Mutating a minibinder against an endonuclease

A phenylalanine near the N-terminus of the target, an endonuclease, stood out at this site: a 73-residue minibinder surrounded its ring with side chains from both helices and a strand. All structures and binding effects here were computed, not measured in a laboratory.

Target: MGNSFQIMIPNYYTPDNLGYEADMFCIRKSRYTVEVEVKISISDMKADFRKAHTIYPKTAEEAEKYWRRVDGERIPYPVKMKHDCLKAGELIANRFYFLVPWTIADRAREILPDYAGLYVYNQRGLVHEEKMGPMLHKRKLDPKYDQGIMANLNARYLNLWGRP

Starting binder: QVRIYRGEEALERLRELLERSDDATVILFPAMYIDPETGEPYYRVEMEGDTYLLPAELFYEFLRELLEHMNRN

A model of the two together, with the target as the first chain:
Amino acid sequence: MGNSFQIMIPNYYTPDNLGYEADMFCIRKSRYTVEVEVKISISDMKADFRKAHTIYPKTAEEAEKYWRRVDGERIPYPVKMKHDCLKAGELIANRFYFLVPWTIADRAREILPDYAGLYVYNQRGLVHEEKMGPMLHKRKLDPKYDQGIMANLNARYLNLWGRP
Amino acid sequence: QVRIYRGEEALERLRELLERSDDATVILFPAMYIDPETGEPYYRVEMEGDTYLLPAELFYEFLRELLEHMNRN
């Protein structure tokens, strides 16, 4: 289990780090990160493989040509398939897991890709690791992004209040 | 049973937990909630089975300390 101290952020979305909302995003003290997607049916799990990942520009200069609500020019941000990006190690999470109940675990194992891990929630309410998620890439979350995490959590607060 | 701590007490208890915990998950809920007892907005933090309700200023203070803790060798 190694050093188990971690931060977990449910329903985490940030264009800086992710182009979609993660059910759970975990940051370990090692600065390795984990995405966990909770699925209660095989149909729901299969739908994750069709999910898109929005590719946000990294600089203001790159952003100039893309979708702007106010200017009428509408070049949408590019998208790629989430699971293609996961397999290629292009997303921020170092490991990716599905979390499923025991009632679908056998079927989930049958469709689980090699690059994904599997957590199973058992009848007693305990979660266990049925398959370790492999390291998709070795880039650690750089501490310079901590300011972005603080700003993004505060921005979700302001957005919920309908700020001007 | 889950304990619920609020305000300055919640922050102090979270600080104590950070100092002594080697094997814990800190859950940072990214949505603001209204405290049903006070009517005030708060952020929810969960750690070691208990709930800590912090107004925005204290939550930001905790978040800064938590991220510093994450960055220590």

That phenylalanine was target F5. Beside it, the binder's second strand formed backbone hydrogen bonds with target Q6 and M8, while its second helix lay against target I7, M150 and L153. All mutations below were in the binder.

The first mutant combined A24G and Y43R. Binder A24, in the second strand, touched target F5 and paired with Q6; binder Y43, in the fourth strand, lay against target Y157 and hydrogen-bonded to the L153 backbone. Here the pair raised predicted binding and was carried forward. G24 kept the strand pairing and R43 kept only the Y157 contact, while binder S21 reached target F5 and binder P30 reached L153. A small resettling of the interface may have helped, but neither mutation was tested alone.

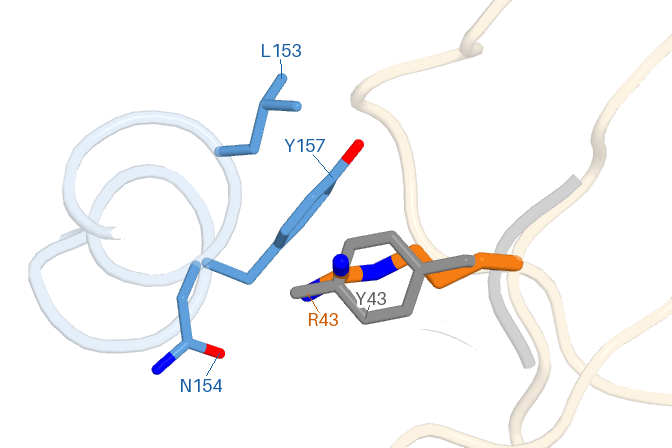
Y43R beside target L153, N154 and Y157, with the old side chain gray, the new one orange and target residues blue. In every panel, a dashed line is a polar contact in that particular model; only those that persist from model to model count as bonds in the text.

Next came D23E, G24P, P30Y and N73D. Binder D23 touched target S4, G24 paired with Q6, and the loop residue P30 sat among target I9, P10, L153 and R156; N73 had no stable contact. Against the target, this mutant was predicted to perform far worse than the running best. Y30 reached target I149 and N152 but left P10 and R156, and binder L18, S21 and V26 all lost F5, although P24 touched it. The bulky tyrosine may have shifted the binder.

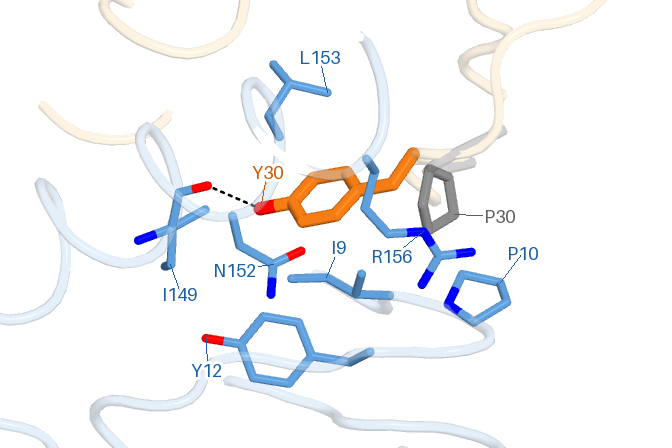
P30Y among target I9, P10, I149, N152, L153 and R156.

L18Q, S21A, R64E and N71T followed. Binder L18 and S21 rested on target F5, R64 grazed M150, and N71 hydrogen-bonded to D146. It seemed that these mutations left modelled affinity far lower. T71 bonded to target R31 and touched P143, and Q18 stayed on F5, but binder positions 21, 69 and 70 lost that ring. A thinner, more polar cover over F5 was a plausible cause.

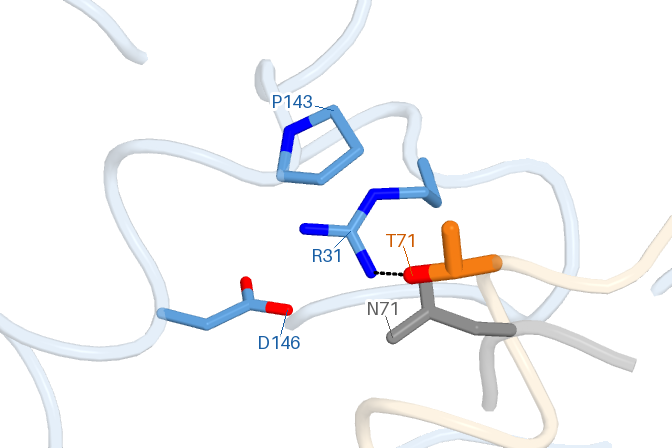
N71T near target R31, P143 and D146.

L63F and N71T were examined together in the second helix, where L63 lay against target M150 and L153 and N71 bonded to D146. Predicted binding was greatly diminished. F63 traded L153 for target I149, and T71 only brushed R31. The ring may have fitted the leucine's space poorly, and the lost hydrogen bond probably added to the cost.

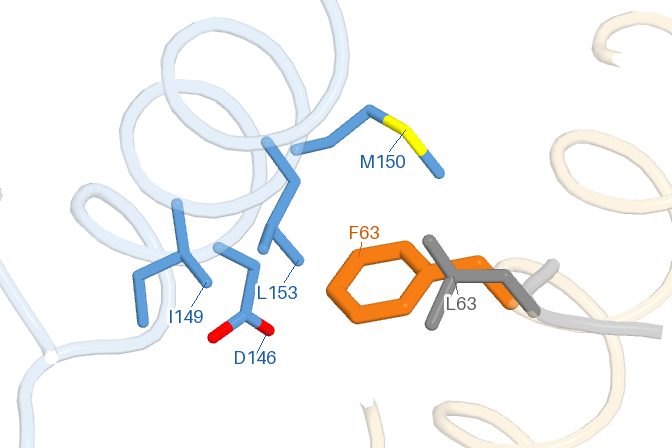
L63F beside target D146, I149, M150 and L153.

Another mutant paired R20N with L67F. Binder R20 made no lasting target contact, while L67, in the second helix, touched target D146 and M150. The computed verdict was an improvement, and both mutations were kept. F67 held those contacts and also reached target I7, whereas N20 stayed off the interface. That made the phenylalanine the likelier contributor, its larger nonpolar surface bridging the target's strand and helix.

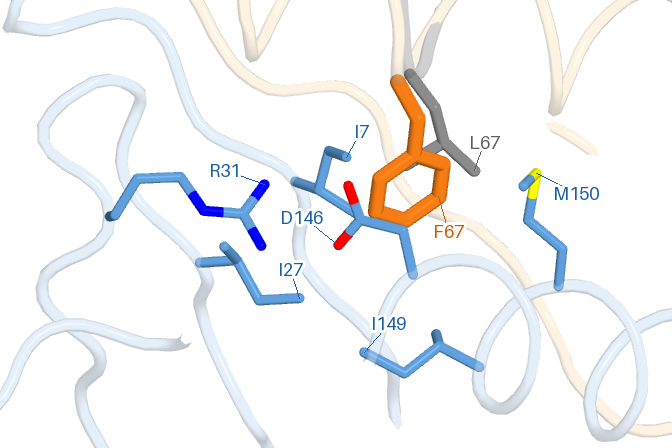
L67F among target I7, D146, I149 and M150.

M47W, L66F, F67N and R72E were then introduced. Binder M47 grazed target F5, L66 covered F5 and I7, F67 spanned I7, D146 and M150, and R72 made a backbone hydrogen bond to target K29. Here the mutations sharply lowered predicted binding. No reliable bound arrangement emerged, so new contacts could not be read. Putting a polar asparagine into the hydrophobic patch while enlarging nearby side chains may have spoiled the fit.

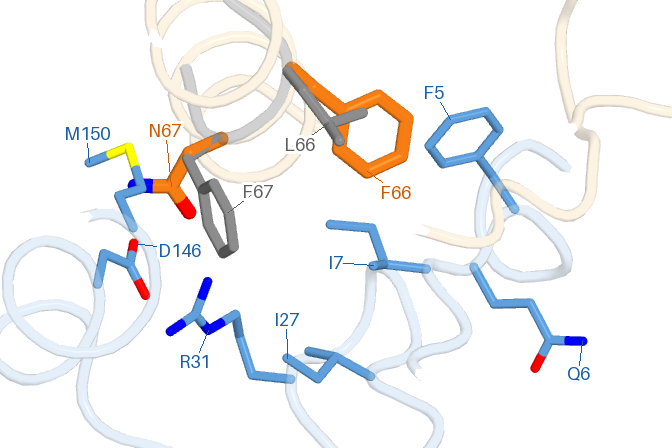
F67N and L66F, laid onto the earlier design's pose, near target F5, I7, D146 and M150.

The next set was D22E, D23E, R43A and H69Q. Binder D22 skimmed the target's N-terminus, D23 touched S4, R43 lightly met target residues 153 to 156, and H69 touched F5 and made a backbone hydrogen bond to K29. This mutant performed worse than the running best in the prediction. A43 touched target Y157, but Q69 lost both F5 and the K29 bond, which may explain the decline.

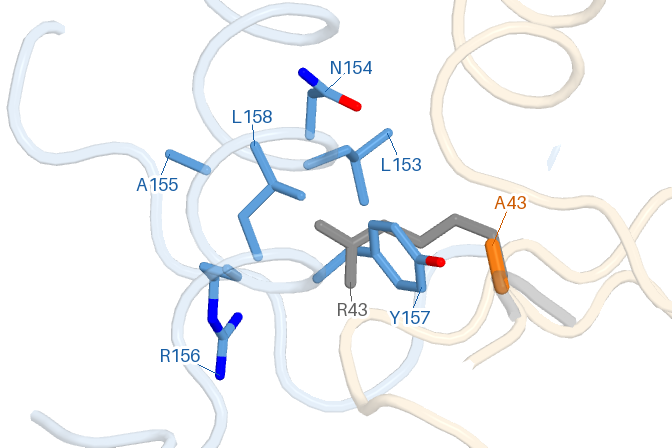
R43A beside target L153 through L158.

F29L and N71D changed a loop residue resting on target P10 and a helix residue hydrogen-bonded to target R31 and D146. The pair appeared to leave predicted affinity lower. L29 exchanged P10 for a backbone hydrogen bond to target R156. D71 formed a salt bridge with R31 but sat close to the negative D146. Neutral asparagine can bond to both partners, so charge repulsion was a likely cost, alongside the lost ring packing.

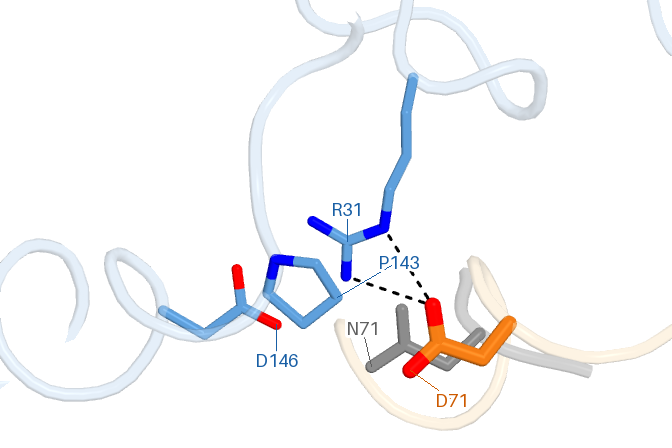
N71D near target R31, P143 and D146.

D23W and P30I were examined next, replacing loop residues that touched target S4 and target I9, P10 and L153, respectively. Modelled binding was much diminished. W23 made only glancing contacts, and I30 kept L153 but left I9 and P10 for target N11 and R156. Proline's compact, rigid ring probably held this loop against the target strand better than a branched side chain could.

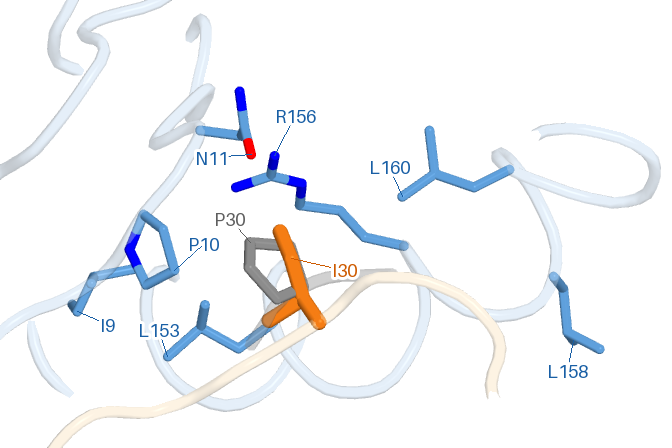
P30I among target I9, P10, N11, L153 and R156.

D23E returned, with Y60F. Binder D23 touched target S4, and Y60, in the second helix, hydrogen-bonded to target Q147 and lay against M150 and N154. In sum, the predicted change was neutral, and the running best stayed. F60 kept only N154, while binder L28 gained target I9 and P30 gained R156. Those gains may have offset the losses, or the tyrosine's hydroxyl may have mattered little.

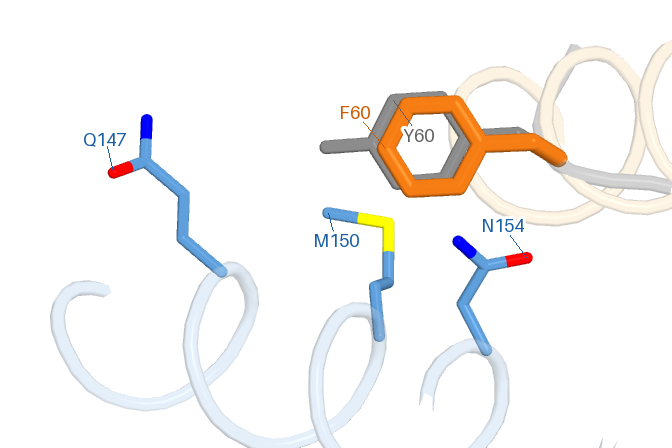
Y60F beside target Q147, M150 and N154.

Then came L17A, G24A, R43K and H69K. Binder L17 had no steady contact, G24 paired with target Q6, R43 skimmed L153 through R156, and H69 engaged F5 and K29. Here the mutations raised predicted binding, and all were carried forward. K43 hydrogen-bonded to the backbone of target L153, while A24, the starting residue restored, and K69 kept their predecessors' contacts. Lysine's amino group suits a backbone carbonyl, so that bond may have helped, though its effect was not isolated.

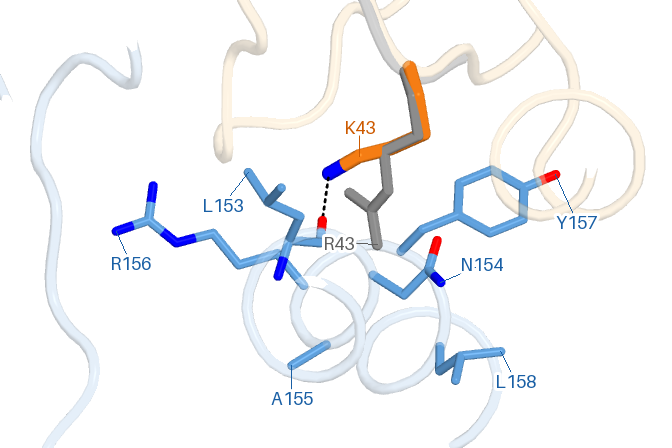
R43K beside target L153 through L158.

D23T, A56W, Y60T and N73I came together. Binder Y60 lay against target M150 and N154, while D23 only brushed S4 and F5, A56 brushed N154, and N73 brushed K29. Against the target, the mutant was computed to do worse than the running best. W56 bonded to the N154 backbone and touched target R156, T23 settled on S4, and T60 bonded to N154 but lost M150. Removing the ring at binder position 60 perhaps outweighed the additions.

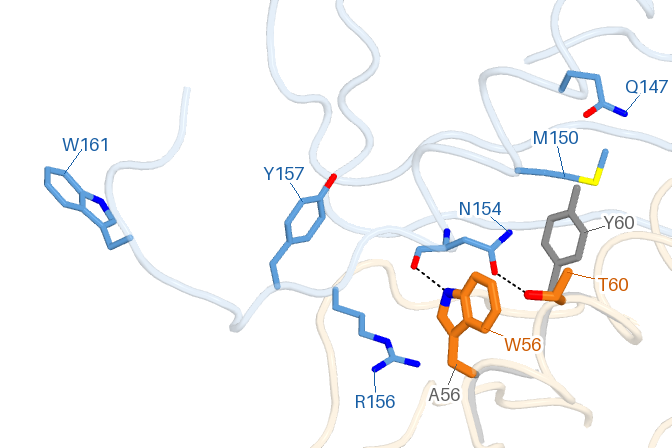
A56W and Y60T near target M150, N154, R156 and Y157.

D22Y and Y42F altered a loop residue whose backbone bonded to that of target F5 and a strand residue with no stable contact. They seemed to leave expected affinity about where it was, and were not kept. Y22 bonded to the backbone of target S4 instead, while binder N71 and R72 lost their bonds to target D146 and K29. The contacts did not explain why those losses cost so little.

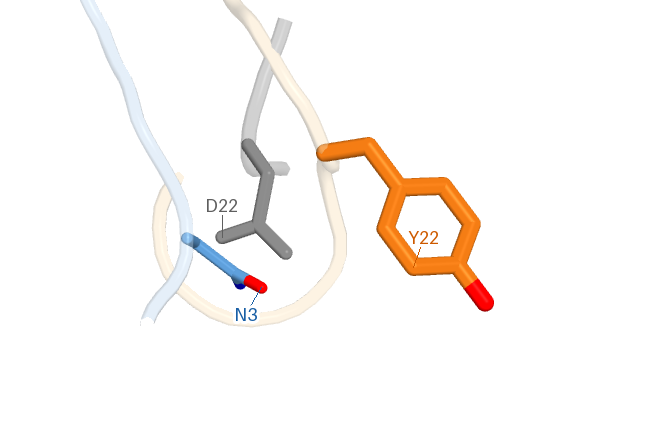
D22Y near target N3, with the old binder laid onto the new pose.

M32A, L66M, F67A and N73A were examined as a group. Binder M32 and N73 grazed target R156 and K29, respectively; L66 covered F5 and I7, and F67 met I7, D146, I149 and M150. Predicted binding was severely diminished. M66 preserved the leucine's contacts, but A67 scarcely reached M150. The space left by the missing ring was the most likely cause.

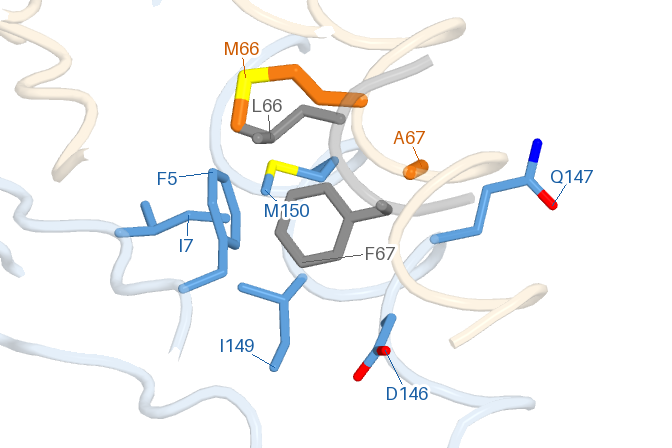
F67A and L66M among target F5, I7, D146, I149 and M150.

Another mutant carried D22Y, P30D, Y60S and L66H. Binder D22 bonded to the target F5 backbone, P30 touched I9, P10 and L153, Y60 touched M150 and N154, and L66 covered F5 and I7. The prediction amounted to a large setback. D30 gained a salt bridge with target R156 but left I9 and P10, S60 lost M150, H66 lost F5, and binder A24 and T25 lost their hydrogen bonds to Q6. Polar replacements apparently could not make up for the nonpolar packing they removed.

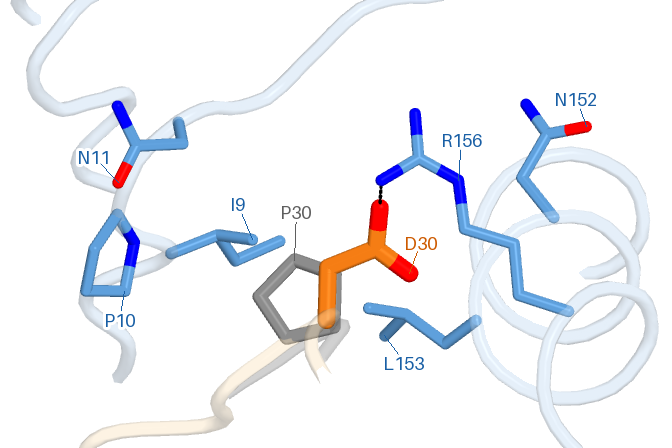
P30D among target I9, P10, L153 and R156.

A24R and L66F replaced the alanine paired with target Q6 and the leucine covering F5 and I7. Here the pair lowered predicted binding steeply. R24 lost the backbone bond, F66 touched Q6 and I7 but not F5, and binder K69 and M70 also came off F5. One or both larger side chains probably crowded this corner.

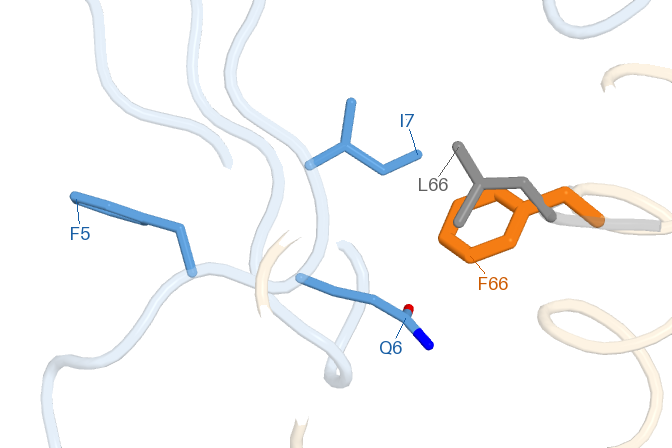
L66F beside target F5, Q6 and I7.

The best design overall was the one formed by adding L17A, G24A, R43K and H69K. It differed from the start by L17A, R20N, Y43K, L67F and H69K, and was predicted to bind far better, with a confidently modelled interface.

Final binder: QVRIYRGEEALERLREALENSDDATVILFPAMYIDPETGEPYKRVEMEGDTYLLPAELFYEFLRELFEKMNRN

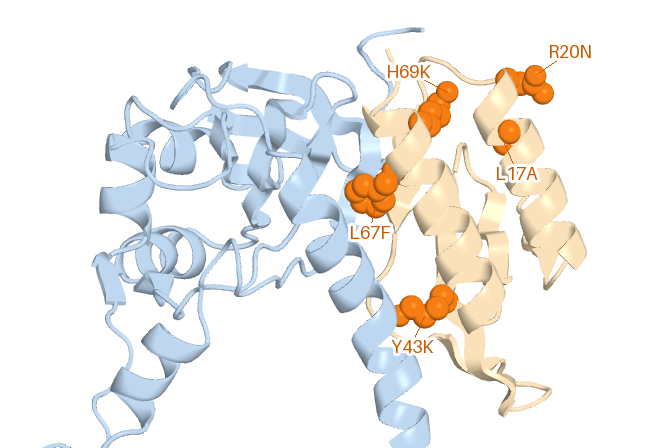
The whole final complex, with the target pale blue, the binder pale orange and side chains that differ from the start as orange spheres.

The predictions favored a binder whose residues 24 to 28 paired with the target backbone at Q6 and M8, with a small side chain at 24. They favored keeping target F5 enclosed by binder L18, V26, L66, K69 and M70. In the second helix, the preferred pattern was an aromatic ring at 60, leucines at 63 and 66, phenylalanine at 67, and neutral asparagine at 71 between target R31 and D146. Binder F29 and P30 covered target P10, and lysine at 43 supplied a hydrogen bond to the target backbone.

Because mutations always came in groups, the things to avoid remained inferences: small or polar residues at binder position 67, small polar ones at 60, rings at 63 or 66, threonine or aspartate at 71, and replacing P30. New salt bridges did not rescue predicted binding in mutants that also gave up hydrophobic packing.